# Interface changes in a minibinder against a Flavobacteriales peroxiredoxin

The target was a thioredoxin-dependent peroxiredoxin from Flavobacteriales.

Target sequence: MQKMLEKGDQIPDVAGIDQNGKEIRLEQFRGKKLVIFFYPKASTPGCTKEACNLNDYRQELERFGYQIIGVSADSVKRQKNFSDKYEFQYPLIADENKEIIQAFGVWGPKKFMGKEYEGIHRTTFLVDENGIIEEVIKNVKTKEHAQQILNQ

Starting binder sequence: VTFTEAELAEVPEPSHPGNPGPVKYARDFLRQGIRNGVSDEERREFIEAVQKALASAEAGEPVEGVAEIDLDAEEEELLRRVLRILKSR

This is the structural model for those sequences.
């Protein structure tokens, strides 16, 4: 398993395709802070609460310097359906090959009925203007995630 | 306790599965029952685990003793079929 990135690490130089078919390269966000939230699966209740909460507070997060990117292993089509339904104003990266997910180390073992399976661990990275991780939020409060971020 | 191939066929792999996802493990449980049988205790424990997973998925948050599990609507329906099959014993 690749180790999860930590506070102080430089984010990797990676890119993905968002829900609109646009390439999003993480380097393009230098000079701005970044909220990168990894969610297990588009259009599920927990992921919807998290993404909607961040969208509702997008402008407040922007006033604190943050741009928002979501990442999951869903296809472009599934990310588009998700984004269109809730009118998200930020990119959702369709990381089907898990390149970004694995580079951040958020793919790992989960349990069901005592058996391990692999999936995305819901995790948010707060990144400074120089691409350095300032915080890693592992216990995401989906209904209050923007407030959780602003209270860091 | 055992199950039939027809019952397993009611629970196909989801069209967009997680990797491997709870539906895969439910199907594996049914296959075990078909091949070798499962005890009543194993059946009841699996029922409880599926119920907790469904509750967590519907709430969008962890349920006591179970980490949050993200299920789409197809996966929820498939796990509800599993519950019906398991409880009919």
């Amino acid at each position: 398993m690749q180790k999860m990135l930590e506070k102080g690490d430089q984010i990797p130089d990676v890119a993905g395709i968002d829900q609109n078919g646009k390439e999003i390269r993480l380097e393009q966000f230098r000079g701005k802070k970044l909220v990168i939230f990894f969610y297990p699966k588009a259009s599920t209740p927990g992921c919807t609460k998290e993404a909607c909460n961040l969208n509702d507070y997008r402008q407040e997060l922007e006033r604190f310097g943050y741009q928002i990117i979501g990442v999951s292993a869903d296809s472009v089509k599934r990310q588009k359906n998700f984004s269109d339904k809730y009118e998200f104003q930020y990119p959702l990266i369709a990381d089907e090959n898990k390149e970004i997910i694995q580079a951040f180390g958020v793919w790992g073992p989960k349990k069901f009925m005592g058996k391990e399976y692999e999936g995305i661990h819901r995790t948010t990275f707060l990144v400074d203007e120089n691409g350095i991780i300032e915080e890693v939020i592992k216990n995401v409060k989906t209904k209050e995630h923007a407030q959780q971020i602003l209270n860091q | 306790v055992t199950f039939t191939e027809a019952e397993l066929a009611e629970v196909p792999e989801p069209s967009h599965p997680g990797n491997p996802g709870p539906v895969k493990y439910a199907r594996d449980f049914l296959r075990q029952g078909i091949r070798n049988g499962v005890s009543d205790e194993e059946r009841r424990e699996f029922i409880e685990a599926v119920q907790k997973a469904l509750a967590s998925a519907e709430a969008g948050e962890p349920v006591e003793g179970v980490a949050e599990i993200d299920l789409d609507a197809e996966e929820e329906e498939l796990l509800r079929r599993v519950l019906r099959i398991l409880k009919s014993r």

All structures and effects on binding described here were predicted by computation, and none was measured experimentally.

## The binder's loops and helix 2

In the first round, L71G sharply decreased predicted affinity and was discarded. Leu71, in a binder loop, had only grazed the target's Thr44 and Pro45, yet the glycine variant could not be placed reliably on the target. Such light contacts hardly explained the loss, so leucine may instead have steadied the loop.

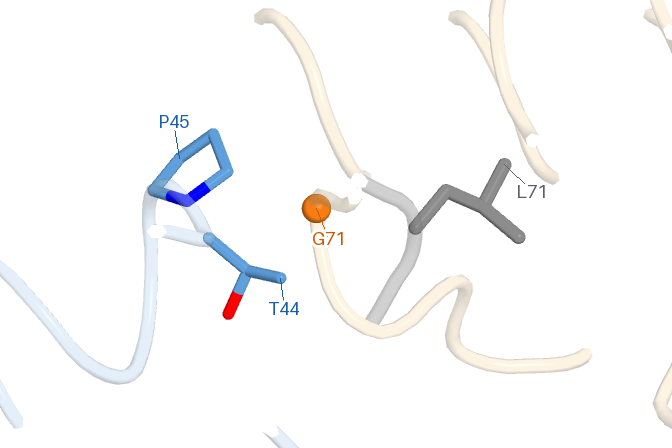
L71G near the target's Thr44 and Pro45, with the variant overlaid on the earlier design's pose (old side chain gray, new orange, target residues blue). In every panel, a dashed line is a polar contact in that particular model; a bond that most other predictions lack is treated as absent in the text.

P22V, in helix 2, left predicted affinity about the same and was not kept. Valine rested against the target's Phe112 as proline had, suggesting that either compact, nonpolar side chain suited this aromatic ring.

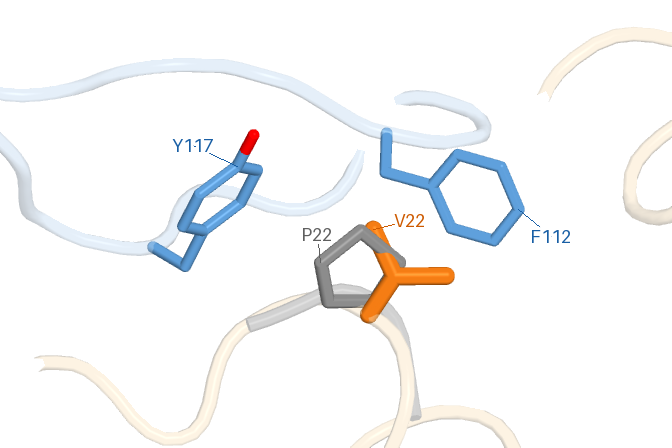
P22V beside the target's Phe112 and Tyr117.

Predicted affinity increased with the loop change E68L, which gave a new best design so far. Glu68 had formed a salt bridge with the target's Arg122, whereas leucine only brushed that residue and Gly46. The binder's Asp70 gained packing against the target's Cys47. Because Asp70 also paired with Arg122, a second acidic partner may have been unnecessary.

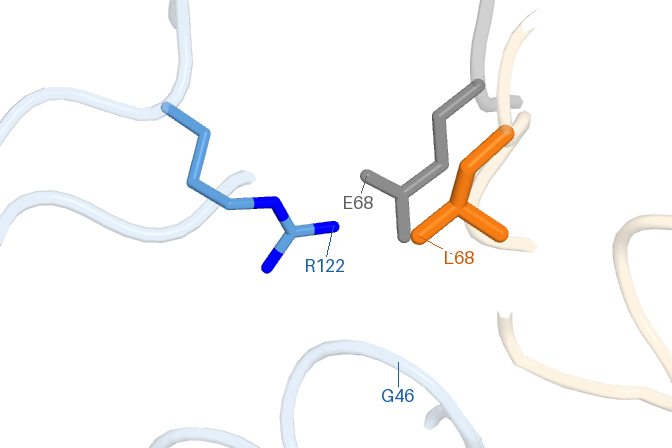
E68L with the target's Gly46 and Arg122.

Adding P20S in helix 2 increased predicted affinity again, and the change was retained. Proline had lightly touched the target's Tyr117 and Glu118, while serine made no lasting contact. The contacts did not explain the gain, although serine may have allowed the backbone to relax.

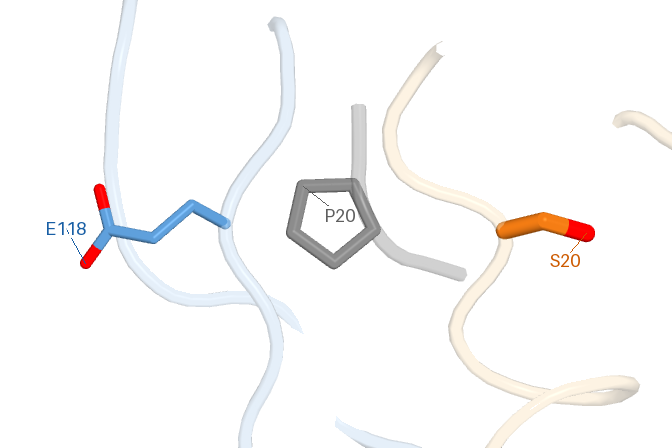
P20S near the target's Glu118.

## Around the target's Thr44, Pro45 and Arg78

Together, Y25R and D70P caused a large decrease in predicted affinity, and both were dropped. Tyr25 in helix 2 had lain against the target's Phe112 and Lys115. The binder's loop residue Asp70 had packed against Pro40, Thr44 and Cys47 of the target, with a hydrogen bond to Thr44 and a salt bridge to Arg122. No dependable bound arrangement emerged for the variant. Proline lacked the carboxylate for those polar bonds, and arginine put a charge at a packing position, so either could have been responsible.

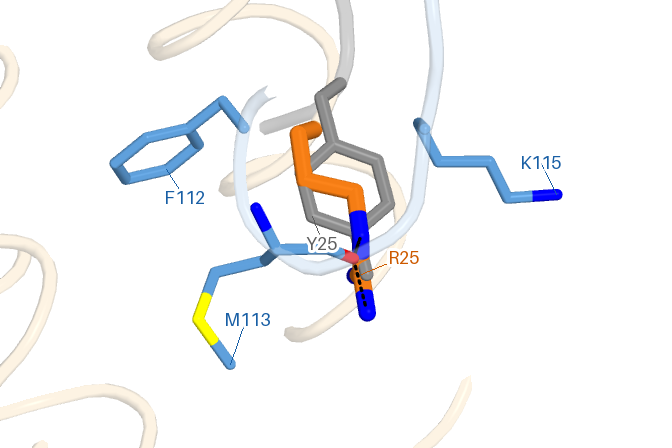
Y25R with the target's Phe112, Met113 and Lys115.

The next round combined A57W in helix 3 with L71N, and predicted affinity decreased steeply. The binder's Ala57 and Leu71 had both skimmed the target's Pro45, with Leu71 also reaching Thr44, but the variant's placement was uncertain. Tryptophan may have crowded the site, or polar asparagine may have unsettled the loop. Neither was kept.

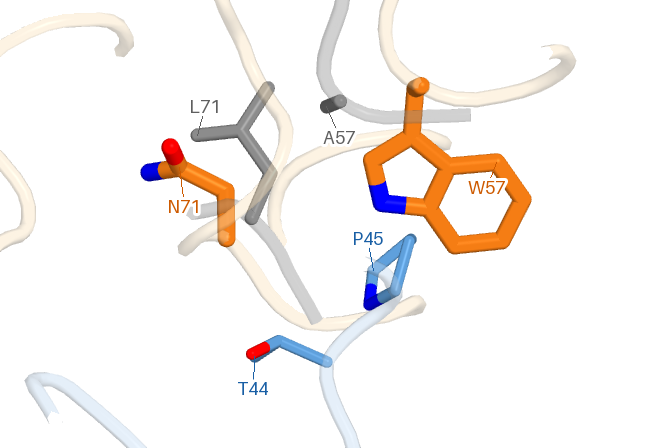
L71N and A57W near the target's Thr44 and Pro45.

The loop change H16L made little difference to predicted affinity, so histidine stayed. It had packed against the target's Arg78 and hydrogen-bonded to it, while leucine made only glancing contact. That hydrogen bond apparently contributed little overall.

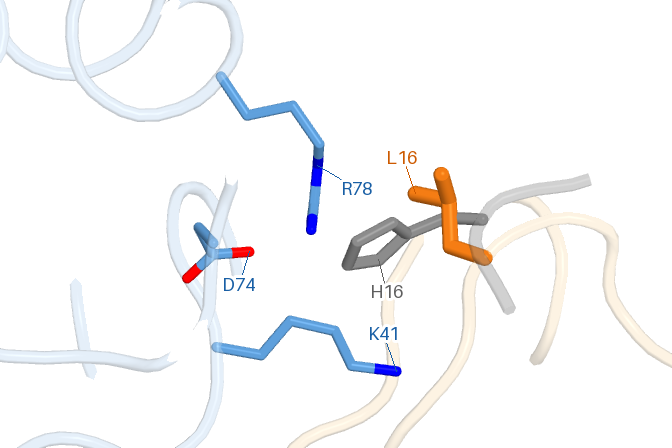
H16L with the target's Lys41, Asp74 and Arg78.

## The binder's helix 3 and loops

With A49I and A59W, both in helix 3, predicted affinity decreased greatly, and the pair was set aside. Ala49 had packed against the target's Met113, and isoleucine reached Phe112 as well. Trp59 preserved the backbone hydrogen bond to the target's Lys49. Elsewhere in the binder, Ala53 gained contact with Phe112 and Glu61 formed a salt bridge to Lys49, while Phe46 lost its packing against Met113. The added bulk may have disturbed the fit of the helix despite the new contacts, though neither change was tested alone.

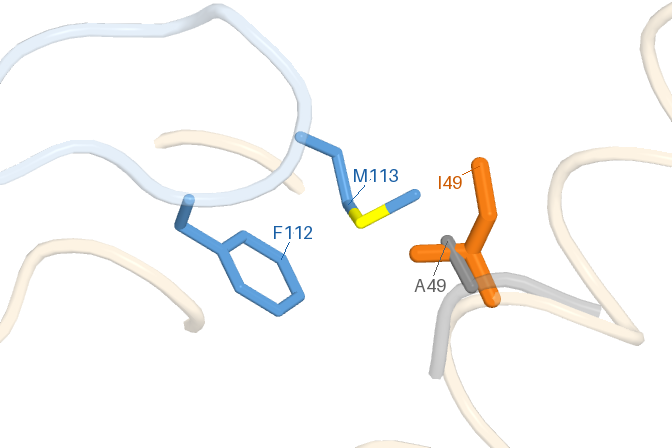
A49I beside the target's Phe112 and Met113.

A large decrease in predicted affinity also followed L71Y, which was not retained. Like leucine, tyrosine only grazed the target's Thr44 and Pro45. However, the binder's Tyr25, Ala59 and Glu61 lost their respective contacts with the target's Phe112, Lys49 and Lys143. These scattered losses suggested that position 71 influenced how the whole binder sat.

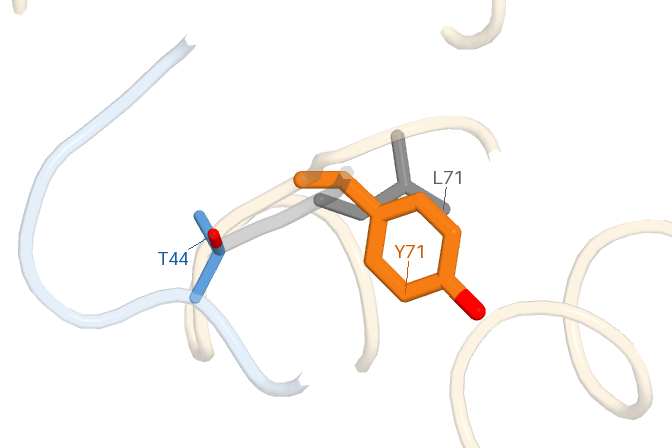
L71Y near the target's Thr44.

Predicted affinity held roughly steady with the loop change N19Y, and asparagine remained. Both side chains made faint contact with the target's Lys41 and Tyr117, with tyrosine brushing Trp107 in place of Glu118 and Gly119. The ring seemed to find no snug surface.

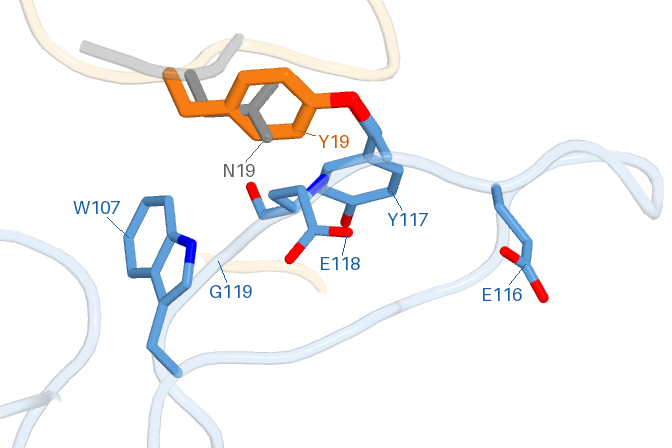
N19Y with the target's Trp107, Glu116, Tyr117, Glu118 and Gly119.

E45L in helix 3 likewise left predicted affinity essentially unchanged and was not adopted. Both glutamate and leucine scarcely reached the target's Met113, so this position was probably too peripheral for a nonpolar side chain to help.

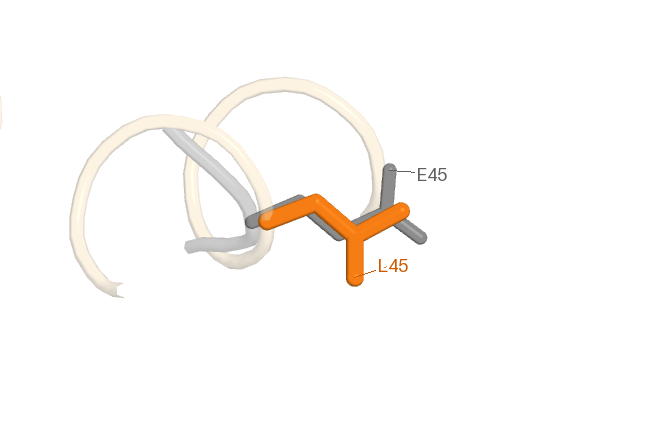
E45L, with no target residue close enough to be drawn.

## The target's Phe112 strand and Pro45 helix

The pair Y25I and E76M increased predicted affinity, and both entered the best design so far. Isoleucine maintained tyrosine's packing against the target's Phe112 and Lys115. In helix 4, methionine settled against the target's Pro45, which glutamate had hardly touched, and the binder's Phe46 also gained contact with Phe112. A better nonpolar fit was a plausible cause, but the gain could not be assigned to either change.

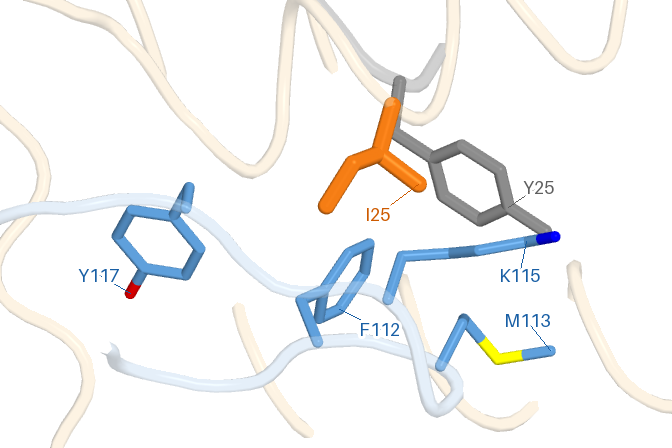
Y25I with the target's Phe112, Met113, Lys115 and Tyr117.

When I25T and L71F were made on that design, predicted affinity stayed about level, and neither was carried forward. Threonine still packed against the target's Phe112 and Lys115, and phenylalanine touched Thr44 and Pro45 as lightly as leucine had. Unless the two changes offset each other, binder position 71 accepted an aromatic ring, pointing to the hydroxyl group as tyrosine's likely drawback there.

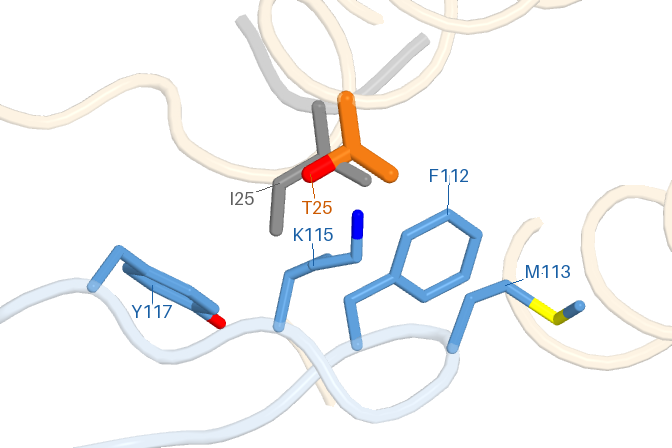
I25T with the target's Phe112, Met113, Lys115 and Tyr117.

A59R and G60N, where helix 3 met the following loop, strongly decreased predicted affinity and were discarded. Arg59 kept the backbone hydrogen bond to the target's Lys49. Gly60 had made a backbone hydrogen bond to the target's Thr142, and asparagine also bonded to that residue while packing against it, Gly46 and Lys49. However, the binder lost Phe46's packing against the target's Phe112 and Glu61's salt bridge with Lys143. Arginine may have been repelled by nearby lysines, or the turn may have needed glycine's flexibility.

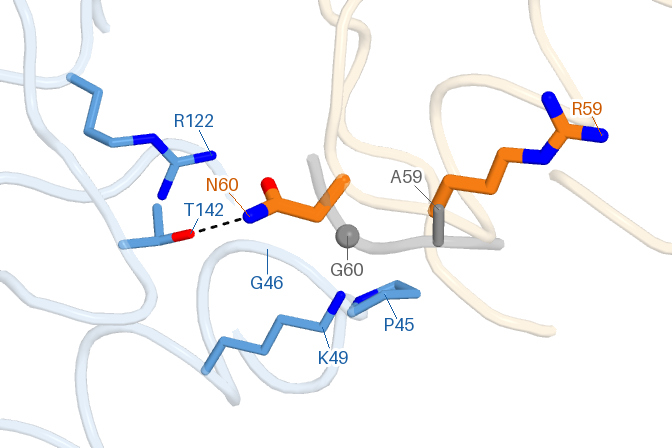
G60N and A59R with the target's Pro45, Gly46, Lys49, Arg122 and Thr142.

F46A in helix 3 increased predicted affinity and was kept. Phenylalanine had packed against the target's Phe112 and Met113, whereas alanine only brushed Met113. In exchange, the binder's Ile25 gained packing against the target's Met113 and Tyr117, and its Asn19 formed a hydrogen bond to Lys41. Removing the ring may have let this part of the target settle closer to helix 2.

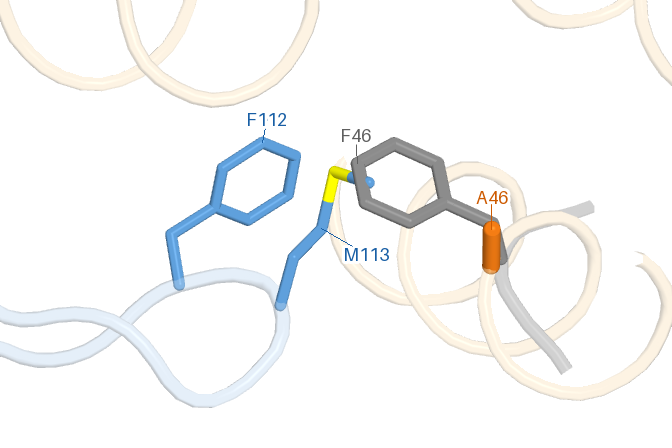
F46A beside the target's Phe112 and Met113.

## The interface as a whole

The best design overall carried P20S, Y25I, F46A, E68L and E76M, and its predicted affinity was far higher than that of the starting binder. Its interface was modelled with confidence.

Final binder sequence: VTFTEAELAEVPEPSHPGNSGPVKIARDFLRQGIRNGVSDEERREAIEAVQKALASAEAGEPVEGVALIDLDAEEMELLRRVLRILKSR

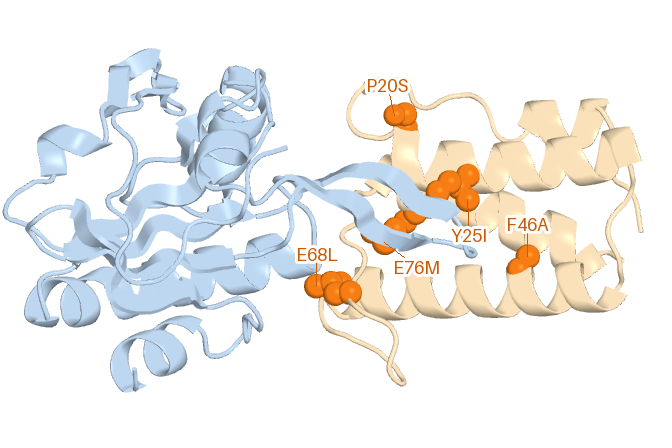
The final complex, with the target in pale blue, the binder in pale orange and the side chains that differ from the start as orange spheres.

The predictions favored a nonpolar binder surface around the target's Phe112, Met113 and Tyr117. The binder's Pro22, Ile25, Phe29, Ala49, Ala53, Ile69 and Leu79 supplied it, and alanine was preferred to phenylalanine at position 46. Valine was tolerated at position 22, as was threonine at 25 in a paired change.

Polar contacts completed the modelled interface. The binder's Asp70 engaged the target's Thr44 and Arg122, while its acidic Glu61 and Glu75 paired with Lys143 and Lys41. The small binder residues Ala59 and Gly60 made backbone hydrogen bonds to the target's Lys49 and Thr142. Even at binder positions with little direct contact, the predictions favored serine over proline at 20, leucine over glutamate at 68, and a large, fully nonpolar side chain at 71. Methionine at 76 was favored in combination with Ile25.

The predictions argued against glycine or tyrosine at binder position 71, and against the pairs Y25R with D70P, A57W with L71N, A49I with A59W, and A59R with G60N. Overall, they favored keeping the Asp70 and Leu71 segment intact and the target-facing side chains of helix 3 small, even where larger ones offered additional contacts.